Mutating a nanobody against a DUF4363 family protein

The target is a DUF4363 family protein from Paenalkalicoccus suaedae. Its binding site is a mostly helical surface, rich in acidic side chains, together with a short stretch of loop. All structures and binding effects described here, however plausible, are computed predictions and not measurements.

Target sequence: MLITIVLILSFSLYQSQKELDHQYSRALYQTVLATDQFATYLEDSPESNSNIEIYSLTVTNATRNVYGFNSDMSERNREYRELFSDYETAFIEFQEDNVSVEQLASTVRELHTKLMEDYESQ

Starting nanobody: QVQLAESGGGLVQPGGSLRLSCSASGGDDDLMVNGWYRQAPGKQRELVASIFGRRSPITNYADSVKGRFTISRDNVEKRVYLEMNNLKPEDTAVYYCNAHEGSTKYWGQGTQVTVSS

Structure prediction before any mutation:
Amino acid sequence: MLITIVLILSFSLYQSQKELDHQYSRALYQTVLATDQFATYLEDSPESNSNIEIYSLTVTNATRNVYGFNSDMSERNREYRELFSDYETAFIEFQEDNVSVEQLASTVRELHTKLMEDYESQ
Amino acid sequence: QVQLAESGGGLVQPGGSLRLSCSASGGDDDLMVNGWYRQAPGKQRELVASIFGRRSPITNYADSVKGRFTISRDNVEKRVYLEMNNLKPEDTAVYYCNAHEGSTKYWGQGTQVTVSS
Repeated sequence: MLITIVLILSFSLYQSQKELDHQYSRALYQTVLATDQFATYLEDSPESNSNIEIYSLTVTNATRNVYGFNSDMSERNREYRELFSDYETAFIEFQEDNVSVEQLASTVRELHTKLMEDYESQ
Repeated sequence: QVQLAESGGGLVQPGGSLRLSCSASGGDDDLMVNGWYRQAPGKQRELVASIFGRRSPITNYADSVKGRFTISRDNVEKRVYLEMNNLKPEDTAVYYCNAHEGSTKYWGQGTQVTVSS
């Protein structure tokens, strides 16, 4: 009885962890894509700002999804928060004409690079 | 509590040089010192120089200071510098450093730069 209960609980815990790992990998991948698409868009020197808000919302929502898999105090979330804060700052100042499109693109590319590193280490 | 402290201002003759420094204390890990602004009497505060990116920083300069001013940053010490060369009377202003913590902006008290013969 006790050994059987331990085996059932251990298998259930393993399955739950495996599903969480898969969901995290999907969240990372979607965020890698979103940041690459936005960085590429900016690096190609867009002629209008019409798509920038859509790209920004996509990156923000995807990044928040990745946050949800880690504790707020984890080293990984600290690094993402720093890079995302740099991007948020750059985006606000870009709308004020205080930041160049190259500067904004750099902050998005740095966030992308960190996410890609973590995704590849899965 | 975030605090920014500028230093290095002063009175200098045209053609002279100054080096401004700004240090940040307090704040969370995502606090970053990003640039220098200036405000002359009766004018709006304007960007002088900015630096963005942690690993591969990209600088930007106002057209009026390109080639004369250089911004640099020490991420470990949370300091930013502005090296100002070939100063002109038009550069006379209070110079402010600027930091961000996400969408929250912080400003220093300012340091006076006066370029006069």

The nanobody meets the site with its three binding loops, CDR1 to CDR3, and part of its framework. Residues are numbered sequentially along each chain, not by an antibody scheme. Each trial makes one mutation in the baseline, the best design so far.

1. R54Y, in CDR2, is predicted to be strongly deleterious. The arginine packs against target Glu82 and Asp86 and forms a salt bridge with the latter. The tyrosine variant cannot be placed reliably, but losing a positive charge beside these acids is a likely cause.

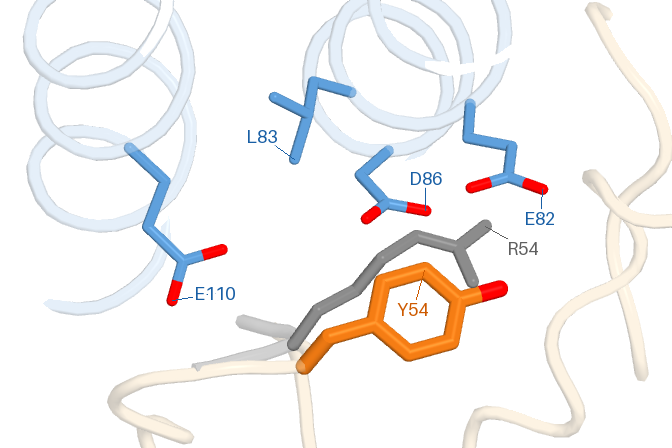
R54Y laid onto the earlier pose near target Glu82, Asp86 and Glu110, with the old side chain gray, the new one orange and target residues blue. Only one of the repeated predictions is pictured each time, with dashes for its possible hydrogen bonds; the text goes by what most predictions agree on, which may be fewer bonds.

2. G53L, also in CDR2, scores far below the baseline. The glycine only grazes target Ser106, Thr107 and Glu110, and the variant has no dependable pose. The loop may lack room for a side chain here, or need glycine's backbone flexibility.

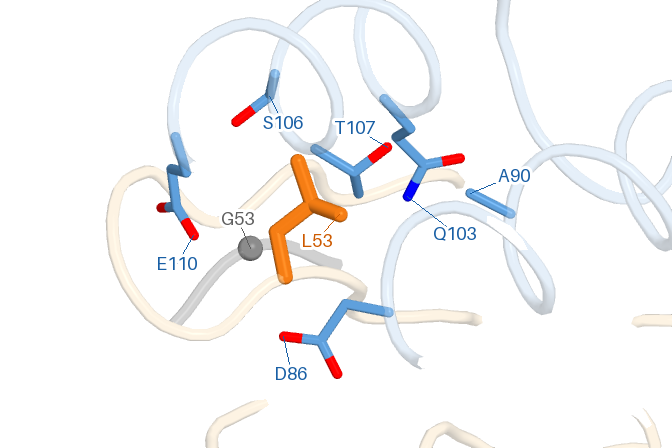
G53L laid onto the earlier pose, near target Ser106, Thr107 and Glu110.

3. With I58H, in CDR2, the modelled interaction gets weaker. Isoleucine rests against target Gln103 and makes a backbone hydrogen bond to it. Histidine's placement is uncertain, but its polar ring may be a poor substitute for a hydrocarbon surface.

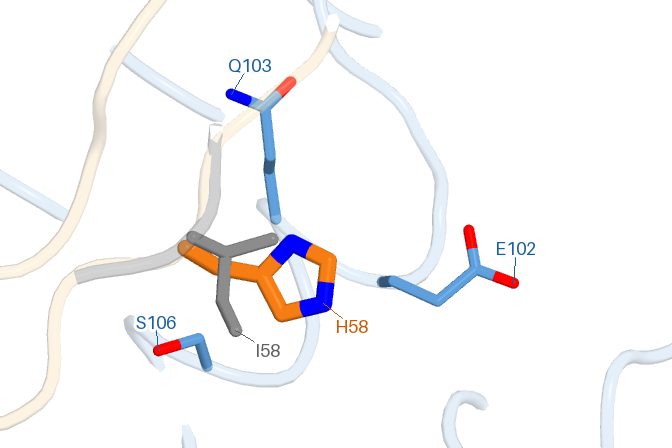
I58H beside target Glu102, Gln103 and Ser106.

4. G53D makes the nanobody much less likely to bind, by the model, and no clear pose emerges. Aspartate could be repelled by target Asp86 and Glu110, although the similar result with leucine suggests that losing glycine is itself the problem.

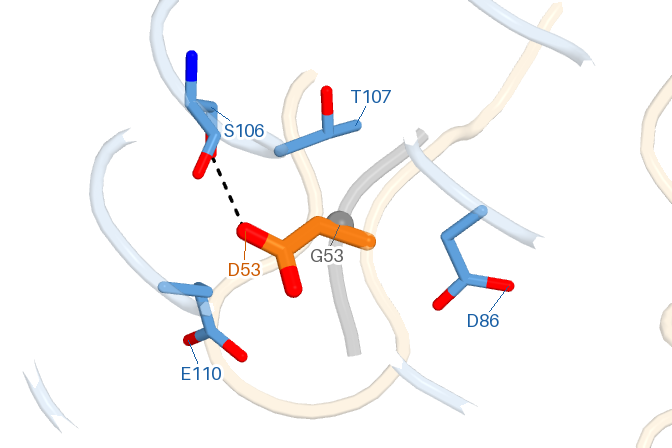
G53D among target Asp86, Ser106, Thr107 and Glu110.

5. G102D, in CDR3, is predicted to be deleterious. The glycine forms backbone hydrogen bonds with target Ser85 and Thr89. The variant's contacts are unresolved, but a charged side chain plausibly hinders this close approach to the helix.

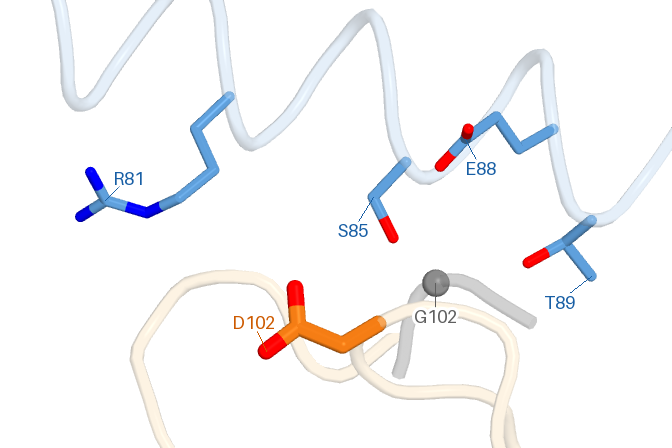
G102D near target Ser85, Glu88 and Thr89.

6. I58S scores below the baseline. The model settles on no trustworthy arrangement, but small, polar serine would offer less of the surface that isoleucine lays against target Gln103.

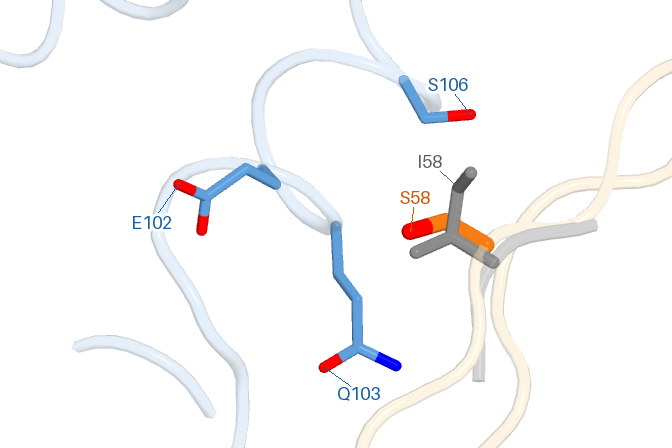
I58S with target Glu102, Gln103 and Ser106.

7. I58V is predicted to be beneficial and becomes the baseline. Valine keeps the packing and backbone hydrogen bond with target Gln103 and also touches target Glu102, while binder Tyr37 loses a hydrogen bond to target Asn98. Shorter than isoleucine but still nonpolar, valine may fit more comfortably.

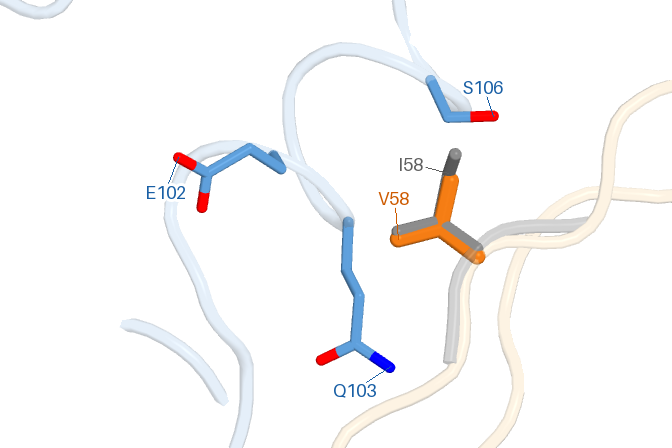
I58V next to target Glu102, Gln103 and Ser106.

8. With S103F, in CDR3, the modelled interaction gets weaker. Serine hardly reaches target Glu88 and Ile92, whereas phenylalanine packs against both and against Phe91. However, the pose shifts: binder Met32 and His100 gain packing, while binder Asp29, Asp30 and Tyr37 lose some. The rearrangement may cost more than the ring contributes.

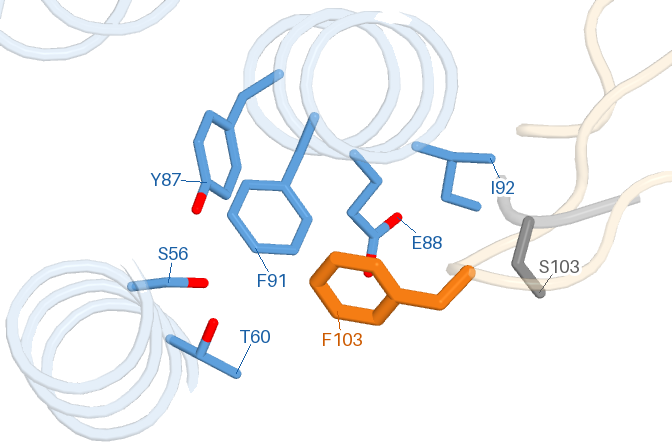
S103F near target Glu88, Phe91 and Ile92.

9. S56A, in CDR2, is predicted to be neutral and is not kept. Alanine preserves the backbone hydrogen bonds to target Ser106 and Glu110, suggesting that the binder serine's hydroxyl adds little.

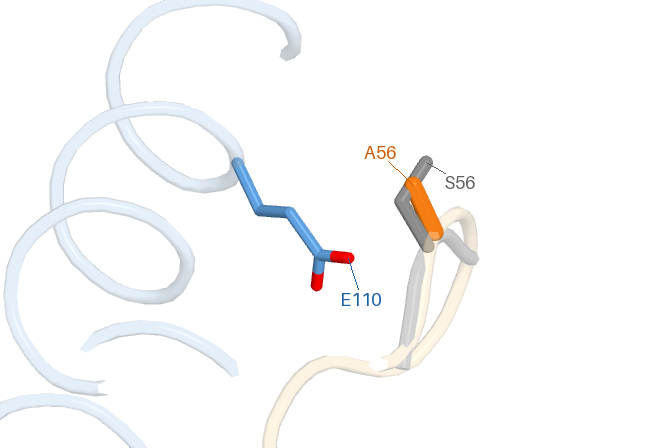
S56A beside target Glu110.

10. E101D, in CDR3, scores below the baseline. A glancing contact with target Ser85 becomes a backbone hydrogen bond, and binder Asp30 gains packing against target Arg81. These gains do not explain the decline.

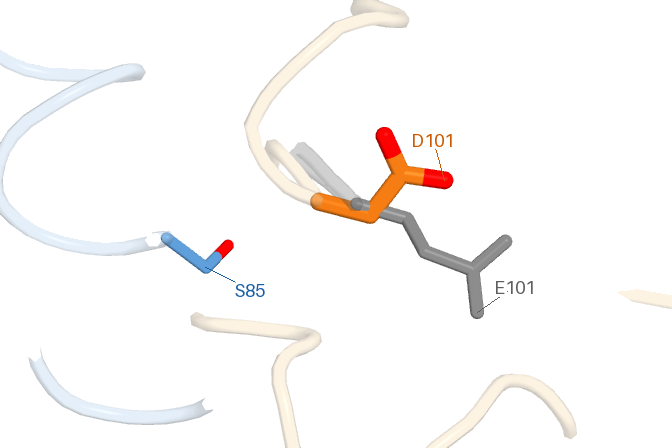
E101D beside target Ser85.

11. D29E, in CDR1, leaves the modelled interaction about unchanged and is not adopted. The longer side chain still touches target Arg78 and now reaches Glu82, where repulsion between like charges may cancel the extra packing.

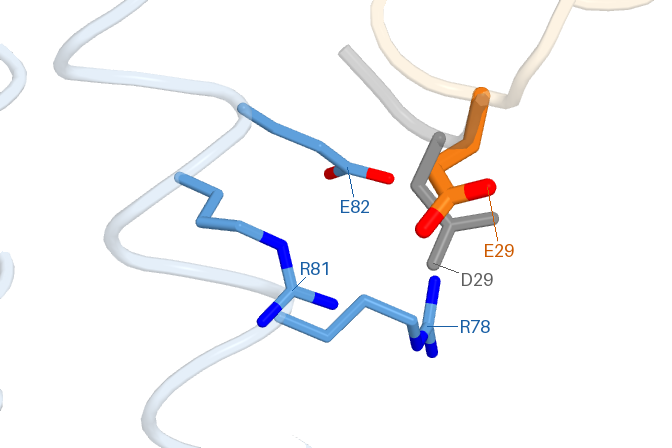
D29E with target Arg78, Arg81 and Glu82.

12. The R54K variant is less likely to bind, by the model. Its pose is uncertain, so the salt bridge to target Asp86 may or may not survive. The milder loss than with tyrosine suggests that positive charge helps, but that lysine cannot replace arginine's broad, hydrogen-bonding guanidinium group.

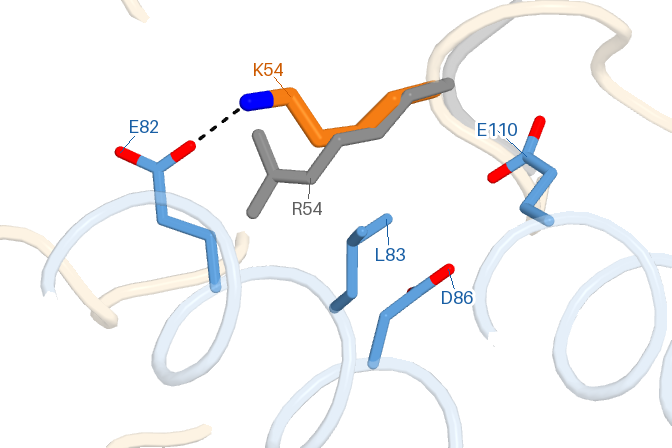
R54K near target Glu82, Asp86 and Glu110.

13. R54N scores far below the baseline and yields no reliable complex. Asparagine can form hydrogen bonds, but it has no charge to pair with target Asp86 and is probably too short to reproduce arginine's packing.

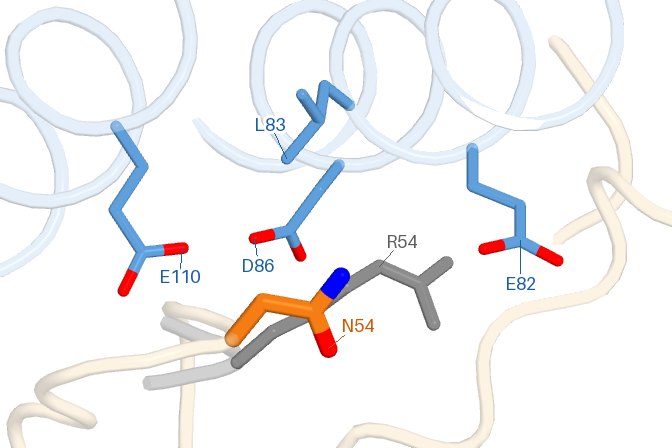
R54N among target Glu82, Leu83, Asp86 and Glu110.

14. With D30I, in CDR1, the modelled interaction gets stronger, and the mutation joins I58V in the baseline. Aspartate packs only against target Ser85, whereas isoleucine spans Arg81, Glu82 and Ser85. The gain probably reflects contact with the hydrocarbon stems of the charged residues, and perhaps the removal of a negative charge from acidic surroundings.

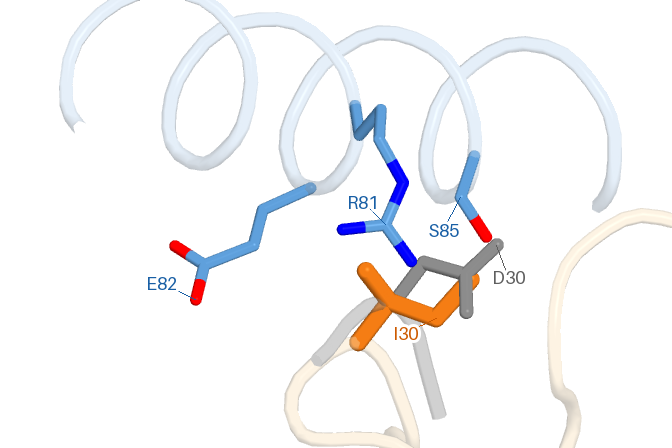
D30I beside target Arg81, Glu82 and Ser85.

15. R54T is predicted to be strongly deleterious. Threonine keeps the backbone hydrogen bond to target Glu110 and adds one from its side chain, while binder Gly53 gains a backbone bond to target Asp86. These apparently cannot replace the lost salt bridge and the packing against target Glu82 and Asp86.

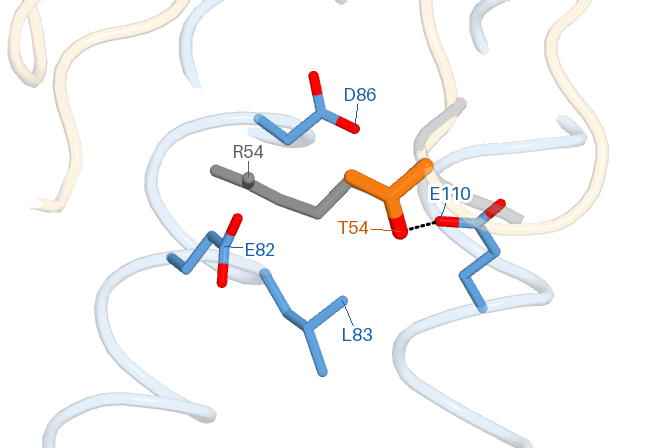
R54T with target Glu82, Asp86 and Glu110.

16. S103Y scores about level with the baseline and is not retained. Tyrosine lies against target Glu88 and Ile92, which serine only brushes. Meanwhile binder Arg55 gains packing against target Glu110 but loses its salt bridge to Glu117, so the changes may offset each other.

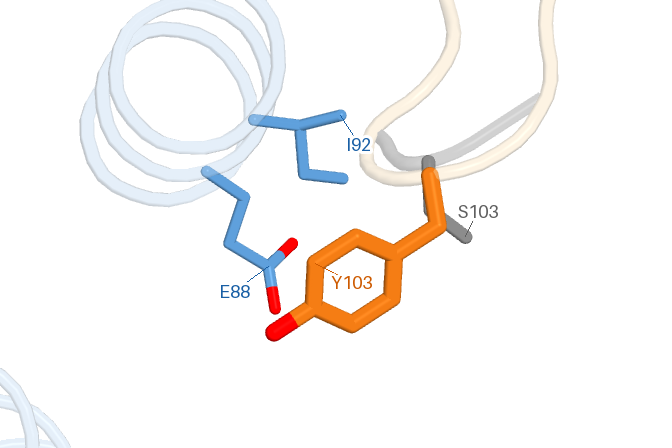
S103Y next to target Glu88 and Ile92.

17. S50W, in CDR2, makes binding less likely, by the model. Serine's hydrogen bonds to target Gln103 give way to tryptophan packing against Glu93 and Val99. Despite some gains elsewhere, binder Arg54 and Arg55 lose their backbone hydrogen bonds to target Glu110, suggesting that the bulky ring disturbs how the loop sits.

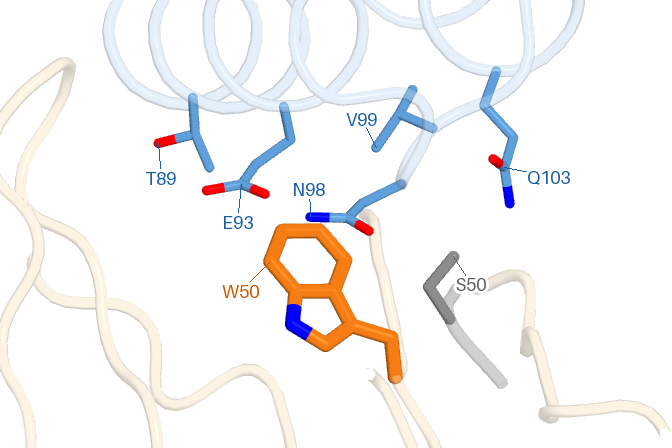
S50W near target Glu93, Val99 and Gln103.

18. With V58S, the modelled interaction gets much weaker. Valine in this baseline packs against target Glu102, Gln103 and Ser106, while serine retains only the Gln103 contacts. Binder Phe52 also exchanges target Thr107 for Glu93. As in trial 6, serine seems to supply too little nonpolar surface.

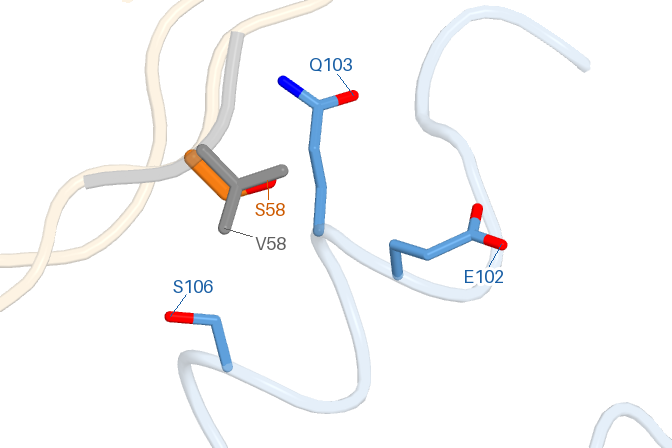
V58S beside target Glu102, Gln103 and Ser106.

19. V58Y scores above the baseline and is kept. Tyrosine packs against target Val99 and Gln103, giving up valine's backbone hydrogen bond and its contacts with Glu102 and Ser106. Among other changes, binder Tyr37 regains its hydrogen bond to target Asn98, binder Arg54 adds a backbone bond to target Asp86, and binder Ser50 loses its bonds to target Gln103. The broad ring, less polar than histidine's, may support a more favorable seating of the nanobody.

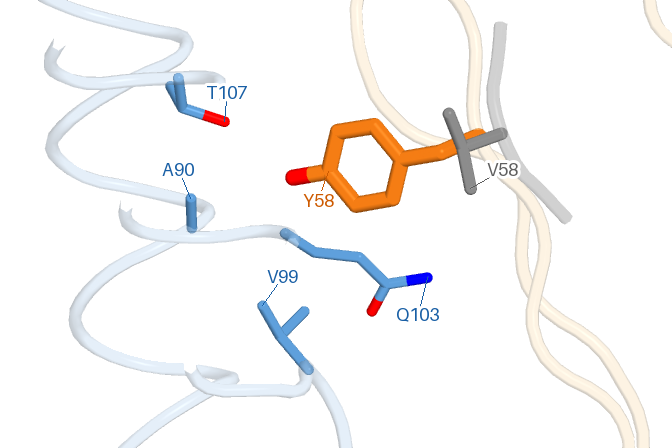
V58Y with the old binder laid onto the new pose, near target Ala90, Val99, Gln103 and Thr107.

The best design overall carries D30I/I58Y relative to the start. It scores far above the starting nanobody, and its interface is predicted with moderate confidence.

Final nanobody: QVQLAESGGGLVQPGGSLRLSCSASGGDDILMVNGWYRQAPGKQRELVASIFGRRSPYTNYADSVKGRFTISRDNVEKRVYLEMNNLKPEDTAVYYCNAHEGSTKYWGQGTQVTVSS

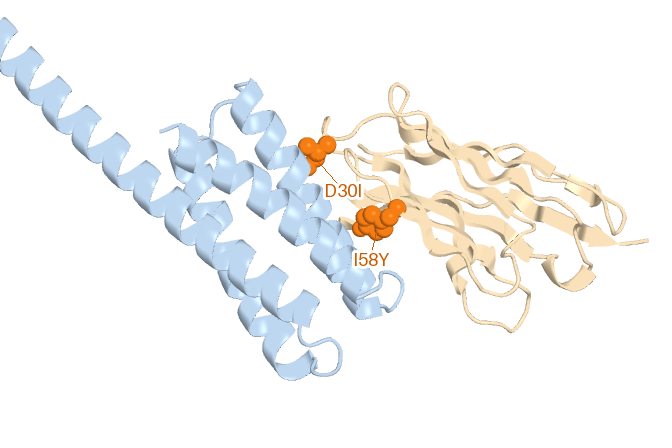
The whole final complex, with the target pale blue, the binder pale orange and the D30I/I58Y side chains as orange spheres.

Against this target, the predictions favor positive charges facing the acidic helices, supported by nonpolar packing. Binder position 54 prefers arginine, paired with target Asp86: lysine is worse, and every uncharged replacement tried is far worse. Position 58 favors a hydrophobic side chain, with tyrosine the best of those tried, over serine or histidine. Position 30 favors isoleucine over aspartate along target Arg81, Glu82 and Ser85.

Other binder residues carry the final modelled interface but are untested by mutation. Arg55 pairs with target Glu79 and Glu82, Lys105 with target Glu93 and Glu96, and Asp28 and Asp29 with target Arg81. Binder Phe52 and His100 pack against target Thr89 and Glu93, and binder Tyr37 hydrogen-bonds to target Glu93 and Asn98.

The predictions also favor keeping binder Gly53, Glu101 and Gly102, and avoiding tryptophan at position 50 and phenylalanine at 103. Those rings add local packing, but apparently at too great a cost to the rest of the interface.